Reading a minibinder's interface with an HPP family protein

An arginine in a loop stands out amid the largely nonpolar helices of this site on an HPP family protein from Paenibacillus. The binder is a 73-residue helical minibinder. All structures and binding effects here are computed, not measured.

Target: MSKIRVVMVSLYLMVIYWASSHFPDVHTLFFPTLGAFCLLFLMRSFERTAWARISVGAVIGATVGNVLYSINPGPVTFFLNALLMITLITRMKWNAPPILAVAFIPYFSHPTTVWTLPLSVALSLSGLIATLWITETLERGLESRKDKEFELESGM

Starting binder: SEEVEVLEIAGDTYLSLERRRRRREEEGGDEEEEEELDGELAFASIPFSAAMLRAGPEASFLAMLSMLSRLSN

Computed backbone of the complex, before any changes:
């Protein structure tokens, strides 16, 4: 595990936590399962298209959970949410276990609006992906500079 | 507090499962075993999320940083 990747993701978490604390309209940017997504993207070998696909799955999960909670915040919709999300995760093969938890956030947080969580999930995971993309670019840049420094020394 | 203790237990459980899942991926593990671990992770993520909500955003942030710090070791 690259220490640079861990440091960059940790910095992103600090920024998201700070933004969530200082801008009440976007307090859900620091949503409960964000850490699980950080672990998922750090510990698994995903292509960039998989990062986007997983993020779409999380947004869909947040949307399904909020809609079902809005219709009826009872045990029947809780059960239906579980069945629907397990089926979707299996059929769409998102390979992202935390998506299930995202769908249940409304049942624990009791939201008053339908769209704050899905929008916050989209923005937070987009930022996480951008952080990982920047980290990849930095890693490639550091390798290139190291190779140049070695060649200059050898060419002397 | 009791909420922070529950968060630590749930987070440690989740992290240990992710580490197991990564180890199986690195070893070129059986696809069926990876699916079983992903199922365990999905179900473990629910109490982890609930514990984060109960403990509050500051405790959740510190727990997330602790988990990430342990990855670099």
């Amino acid at each position: 595990m690259s220490k640079i990747r861990v440091v960059m993701v940790s910095l992103y978490l600090m920024v998201i936590y700070w933004a969530s604390s200082h801008f009440p309209d976007v307090h859900t940017l620091f949503f409960p399962t964000l850490g699980a997504f950080c672990l998922l993207f750090l510990m698994r070998s995903f292509e960039r298209t998989a990062w986007a696909r997983i993020s779409v799955g999380a947004v869909i999960g947040a949307t399904v959970g909020n809609v079902l909670y809005s219709i009826n915040p009872g045990p029947v919709t809780f059960f239906l949410n579980a069945l629907l999300m397990i089926t979707l995760i299996t059929r769409m093969k998102w390979n992202a276990p935390p998506i299930l938890a995202v769908a249940f956030i409304p049942y624990f947080s009791h939201p008053t609006t339908v769209w704050t969580l899905p929008l916050s999930v989209a923005l937070s995971l987009s930022g996480l992906i951008a952080t990982l993309w920047i980290t990849e670019t930095l890693e490639r840049g550091l390798e290139s500079r190291k190779d140049k420094e070695f060649e200059l020394e050898s060419g002397m | 507090s009791e909420e922070v203790e529950v968060l630590e237990i749930a987070g440690d459980t989740y992290l240990s499962l992710e580490r197991r899942r990564r180890r199986r991926e690195e070893e070129g593990g059986d696809e069926e075993e990876e699916e079983e671990l992903d199922g365990e992770l999905a179900f473990a993520s629910i109490p982890f999320s609930a514990a984060m909500l109960r403990a509050g955003p500051e405790a959740s942030f510190l727990a997330m940083l602790s988990m990430l710090s342990r990855l670099s070791n």

That arginine is the target's Arg44. Every mutation is in the binder, and each trial is compared with the working design, the best so far.

With Y14V/S60A/L65A, predicted association deteriorates sharply. Originally, binder Tyr14 lies against target Ala36 and Leu39, Ser60 against Phe30, and Leu65 against Ser10. All three side chains shrink, plausibly giving up packing, and no reliable pose remains.

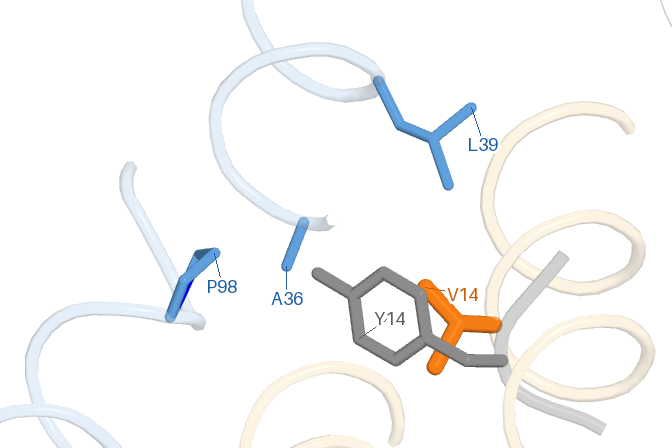
Y14V overlaid on the earlier pose near target Ala36, Leu39 and Pro98, with the old side chain gray, the new orange and the target blue. Throughout, dashed lines are the polar contacts of just the one model drawn; the text counts only contacts that most of the models share.

With D38I applied, binding is predicted to be greatly reduced. Binder Asp38 forms a salt bridge with target Arg44 and touches Pro97. Isoleucine cannot pair with a charge, which probably explains why the variant has no dependable placement.

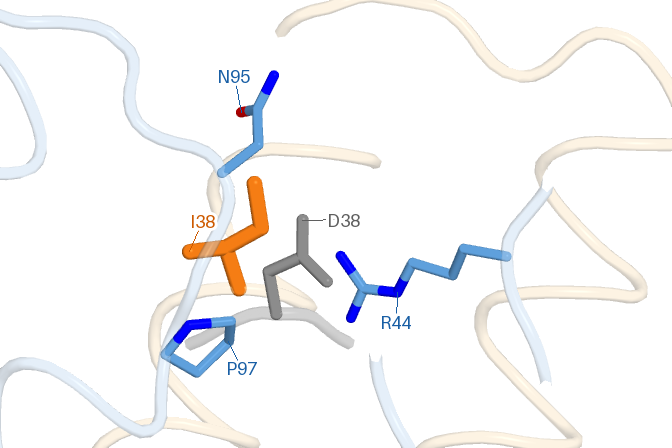
D38I beside target Arg44, Asn95 and Pro97.

For the E18A/R19M/R21Y variant, modelled binding strength persists. Binder positions 18 and 19 still touch target Met43. Ala18 gives up a salt bridge to target Arg44, while Tyr21 keeps contact with that arginine without a like charge. These effects may cancel, and the working design stays.

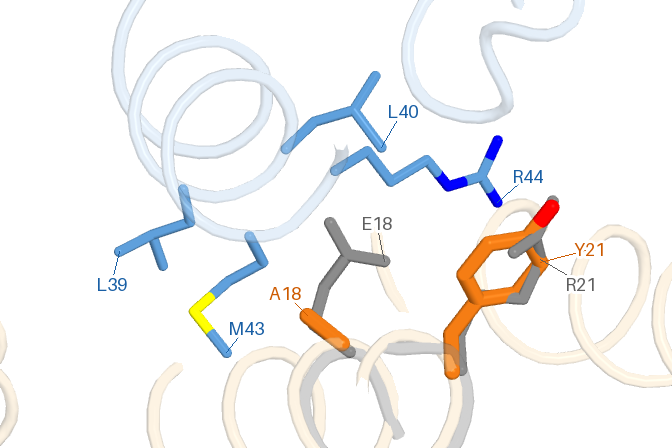
E18A and R21Y near target Met43 and Arg44.

Were the binder to take on E18N/E25Q/F61W, the expected result would be a large loss of binding. Binder Glu18, paired with target Arg44, and Glu25, grazing it, both turn neutral. Phe61, nestled against target Leu13, Met14, Tyr17 and Phe30, grows bulkier. No trustworthy pose emerges to separate these effects.

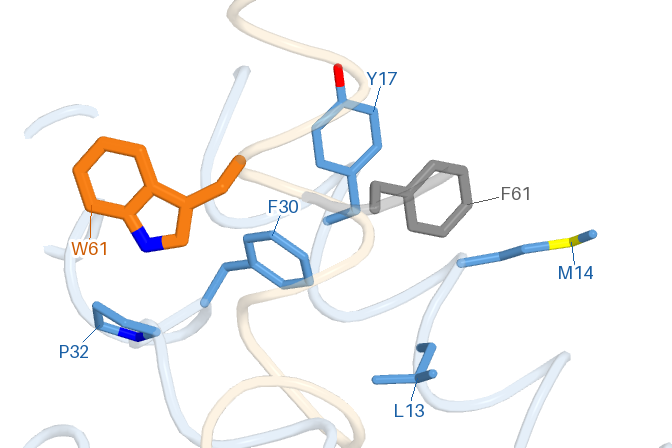
F61W overlaid on the earlier pose near target Leu13, Met14, Tyr17 and Phe30.

With S45H/M64G/L65R, computed association deteriorates severely. Binder Ser45 only brushes target Pro97, Pro98 and Ala101, but Met64 covers Leu13, Phe30 and Gly35, and Leu65 meets Ser10. Glycine removes packing and can weaken a helix, while arginine brings charge toward a mostly nonpolar surface. Either could explain the loss of a defined pose.

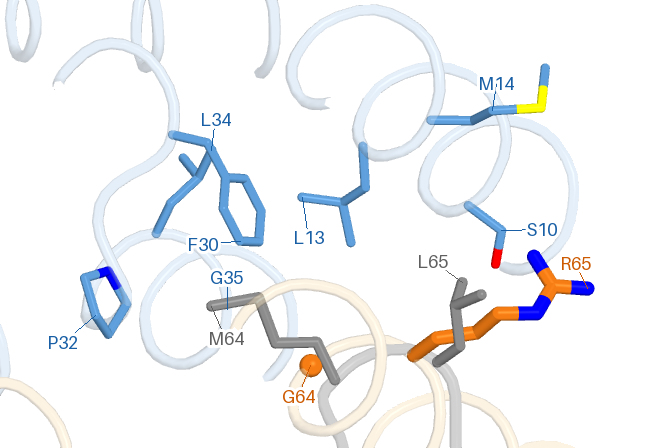
M64G and L65R near target Ser10, Leu13, Phe30 and Gly35.

With S49W applied, predicted binding is much reduced. Binder Ser49 sits just within reach of target Pro32, Thr33, Ala101 and Ile105. The variant finds no convincing pose, suggesting that this space is too tight for tryptophan.

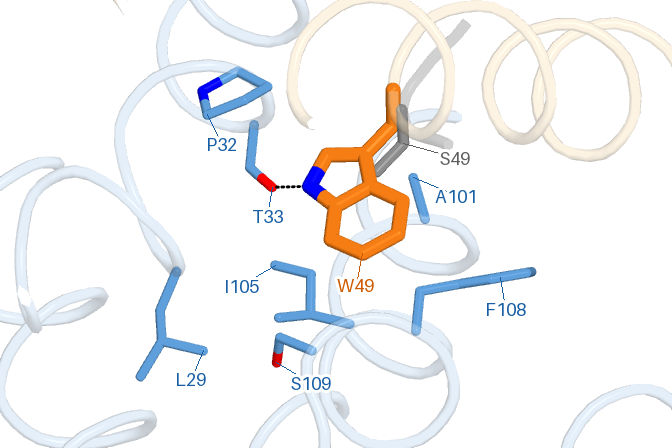
S49W among target Pro32, Thr33, Ala101 and Ile105.

For the E58M/L68Y/L71V variant, modelled binding strength shrinks drastically. Binder Glu58 skims target Tyr17, Leu68 rests on Ser10 and Leu13, and Leu71 on Leu39 and Met43. Tyrosine may crowd the interface and valine may fall short, but without a reliable pose the cause stays open.

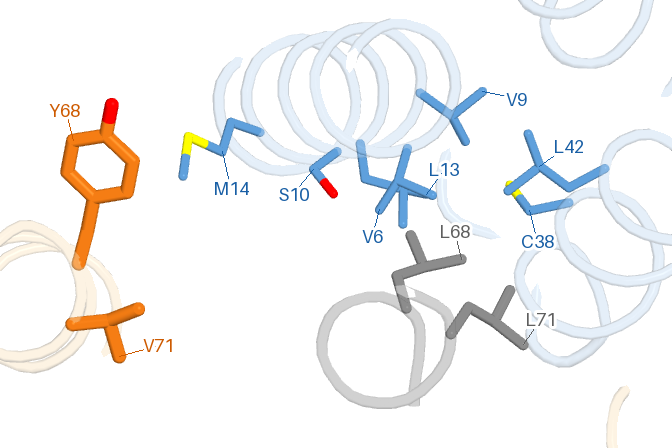
L68Y and L71V overlaid on the earlier pose near target Ser10, Leu13 and Leu42.

Were the binder to take on E18A/D30S/L71I, the expected result would be a large improvement in binding. Binder Ala18 loses the salt bridge to target Arg44, which Glu25 now engages. Ile71 keeps target Met43 but leaves Leu39, and binder loop position 30 makes no lasting contact before or after. Elsewhere, binder Phe48 settles on target Leu39 and Ser49 on Pro32. Better seating of the second helix may help, though no single mutation can be credited. All three enter the working design.

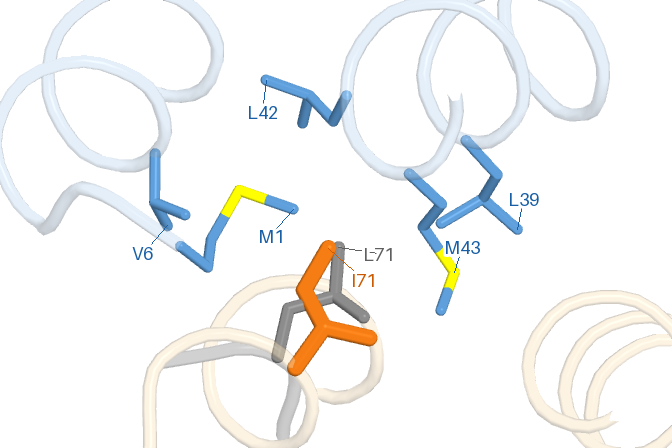
L71I near target Leu39, Leu42 and Met43.

With E34L, predicted association improves. Neither glutamate nor leucine at binder position 34 touches the target consistently, and binder Glu25 loses its bonds to target Arg44 and Ser45. The contacts do not explain the gain, though leucine might steady the binder's second helix. E34L joins the working design.

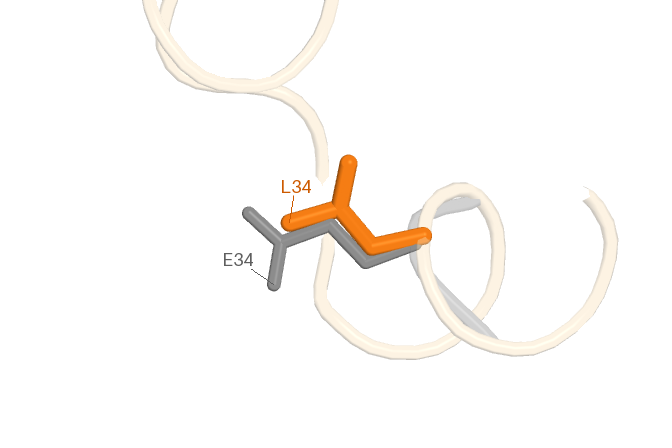
E34L, with no target residue close enough to draw.

With R21Y/I46N/L53M applied, computed binding is heavily reduced, and no clear pose survives. Binder Arg21 adjoins target Arg44, Ile46 fits against Leu100, Ala101, Phe104 and Phe108, and Leu53 spans Thr28, Pro32, Phe108 and Ser109. Since R21Y appeared in a tolerated combination, polar asparagine on that greasy patch is a likelier cause, though L53M may contribute.

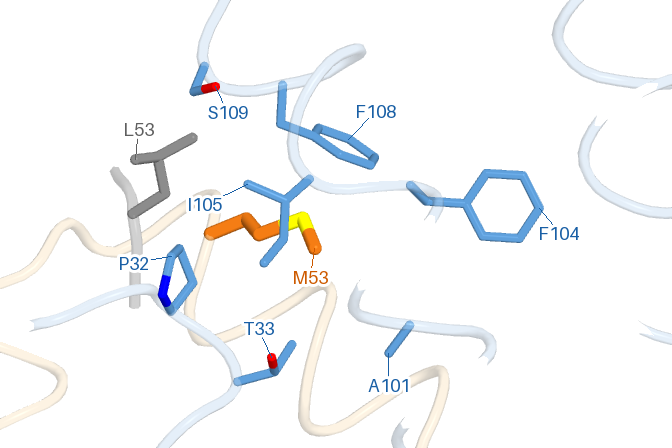
L53M near target Pro32, Phe108 and Ser109.

For the R19K variant, predicted binding strength persists. Lysine, long and positive like arginine, maintains the contact with target Met43, and binder Ile71 regains target Leu39. The working design keeps Arg19.

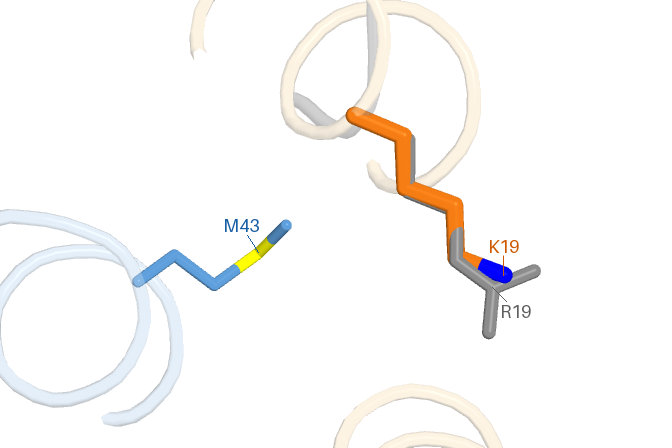
R19K beside target Met43.

Were the binder to take on P57A, the expected result would be a steep loss of binding. In the working design, Pro57 lies against target Tyr17 and His27. Its ring may both fit these aromatics and shape the start of the third helix; alanine yields no credible pose.

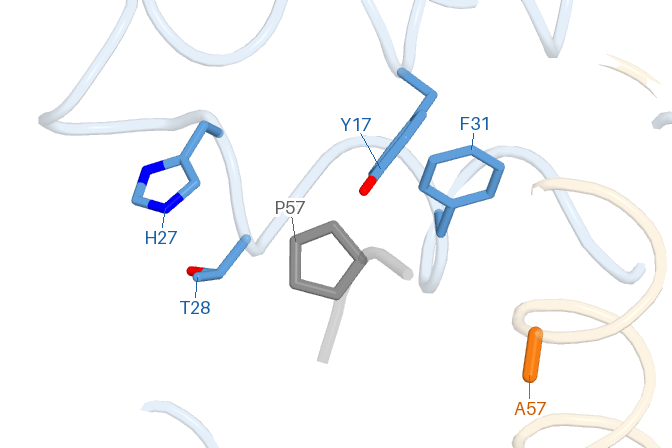
P57A overlaid on the earlier pose near target Tyr17 and His27.

With R19V, modelled association deteriorates greatly. Valine still touches target Met43, but binder Leu15 shifts from Met43 to Leu39, Phe48 leaves Gly35, and Ser49 switches its hydrogen bond from the Pro32 backbone to Thr33. Lysine, and methionine in combination, were tolerated here, so a long, flexible side chain may matter more than charge.

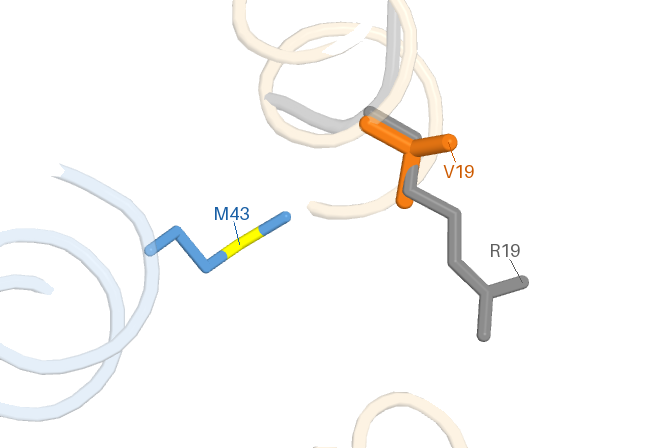
R19V beside target Met43.

With I46S/S49D/M67F applied, predicted binding is drastically reduced, leaving no dependable pose. Serine withdraws binder Ile46's nonpolar bulk from the patch around target Phe104. Aspartate replaces Ser49, which hydrogen-bonds to the backbone of target Pro32, and rigid phenylalanine replaces Met67 against target Leu39. Each could be costly.

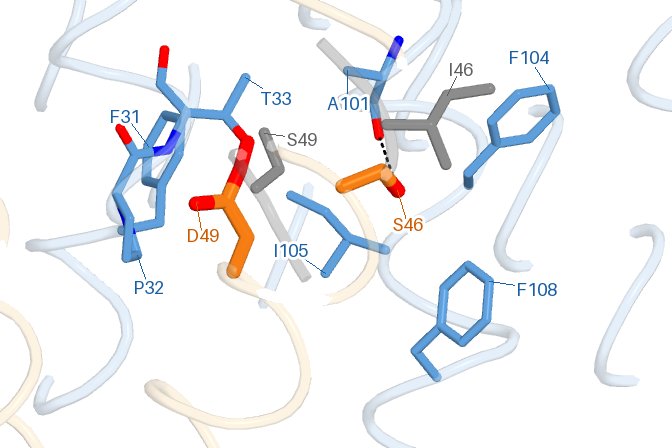
I46S and S49D near target Pro32, Ala101, Phe104 and Phe108.

For the A18V/A50L/F61W variant, computed binding strength shrinks substantially. The larger side chains keep their target partners: Met43 for Val18, Phe108 for Leu50, and Leu13, Met14 and Tyr17 for Trp61. Despite new hydrogen bonds elsewhere, binder Ile46 loses target Phe108, Leu15 loses Met43 and Ile71 loses Leu42. The added bulk may displace neighboring contacts.

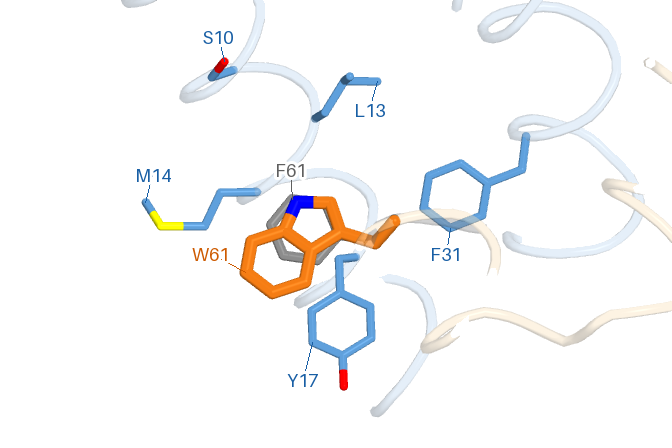
F61W against target Leu13, Met14 and Tyr17.

Were the binder to take on S49D, the expected result would be a major loss of binding. Serine's hydroxyl can donate a hydrogen bond to the backbone of target Pro32; charged aspartate cannot, and would be costly to bury. No reliable pose forms. Together with S49W, this suggests a position for something small and uncharged.

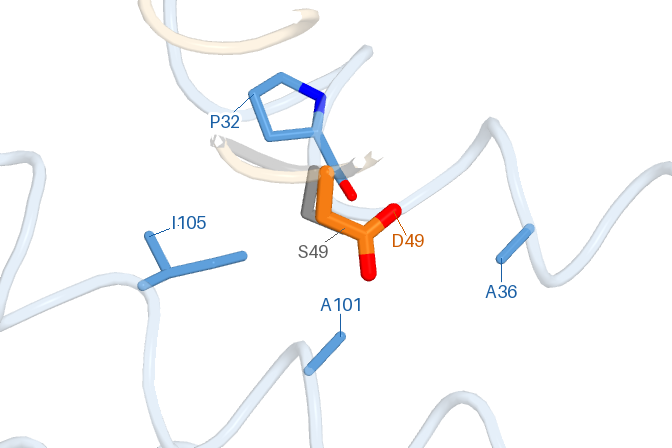
S49D overlaid on the earlier pose near target Pro32, Ala101 and Ile105.

The best design carries E18A/D30S/E34L/L71I and is predicted to bind far better than the start, with a confidently modelled interface.

Final binder: SEEVEVLEIAGDTYLSLARRRRRREEEGGSEEELEELDGELAFASIPFSAAMLRAGPEASFLAMLSMLSRISN

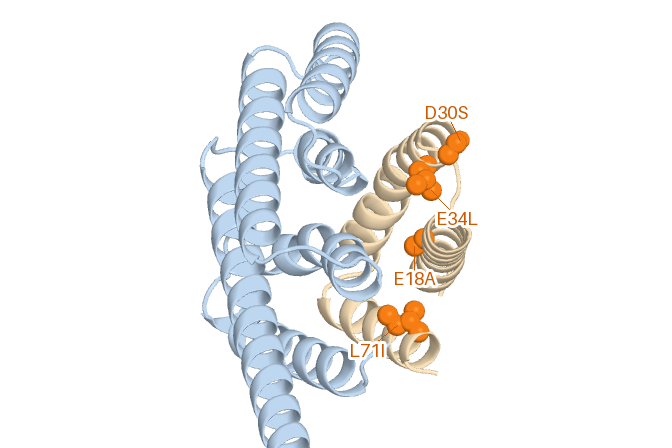
The final complex, with the target pale blue, the binder pale orange and side chains differing from the start as orange spheres.

The predictions favor a close-fitting nonpolar face with a charged anchor at its edge. Single mutations give the firmest guidance: the binder should keep acidic Asp38 opposite target Arg44, small Ser49 at Pro32, Pro57 against Tyr17 and His27, and a long side chain at position 19 over Met43.

More tentatively, the combined mutations and modelled contacts favor binder Ile46 and Leu53 around target Phe108, Tyr14 and Phe48 over Leu39, and Phe61, Met64, Leu65 and Leu68 along the helix bearing Ser10 and Leu13. Binder Ala18, Ser30 and Ile71 are supported as a group, and Leu34 helps without a steady contact. The predictions discourage removing the charge at binder position 38, placing bulk or charge at 49, making 46 polar, shortening 19 to valine, and enlarging side chains that already fit.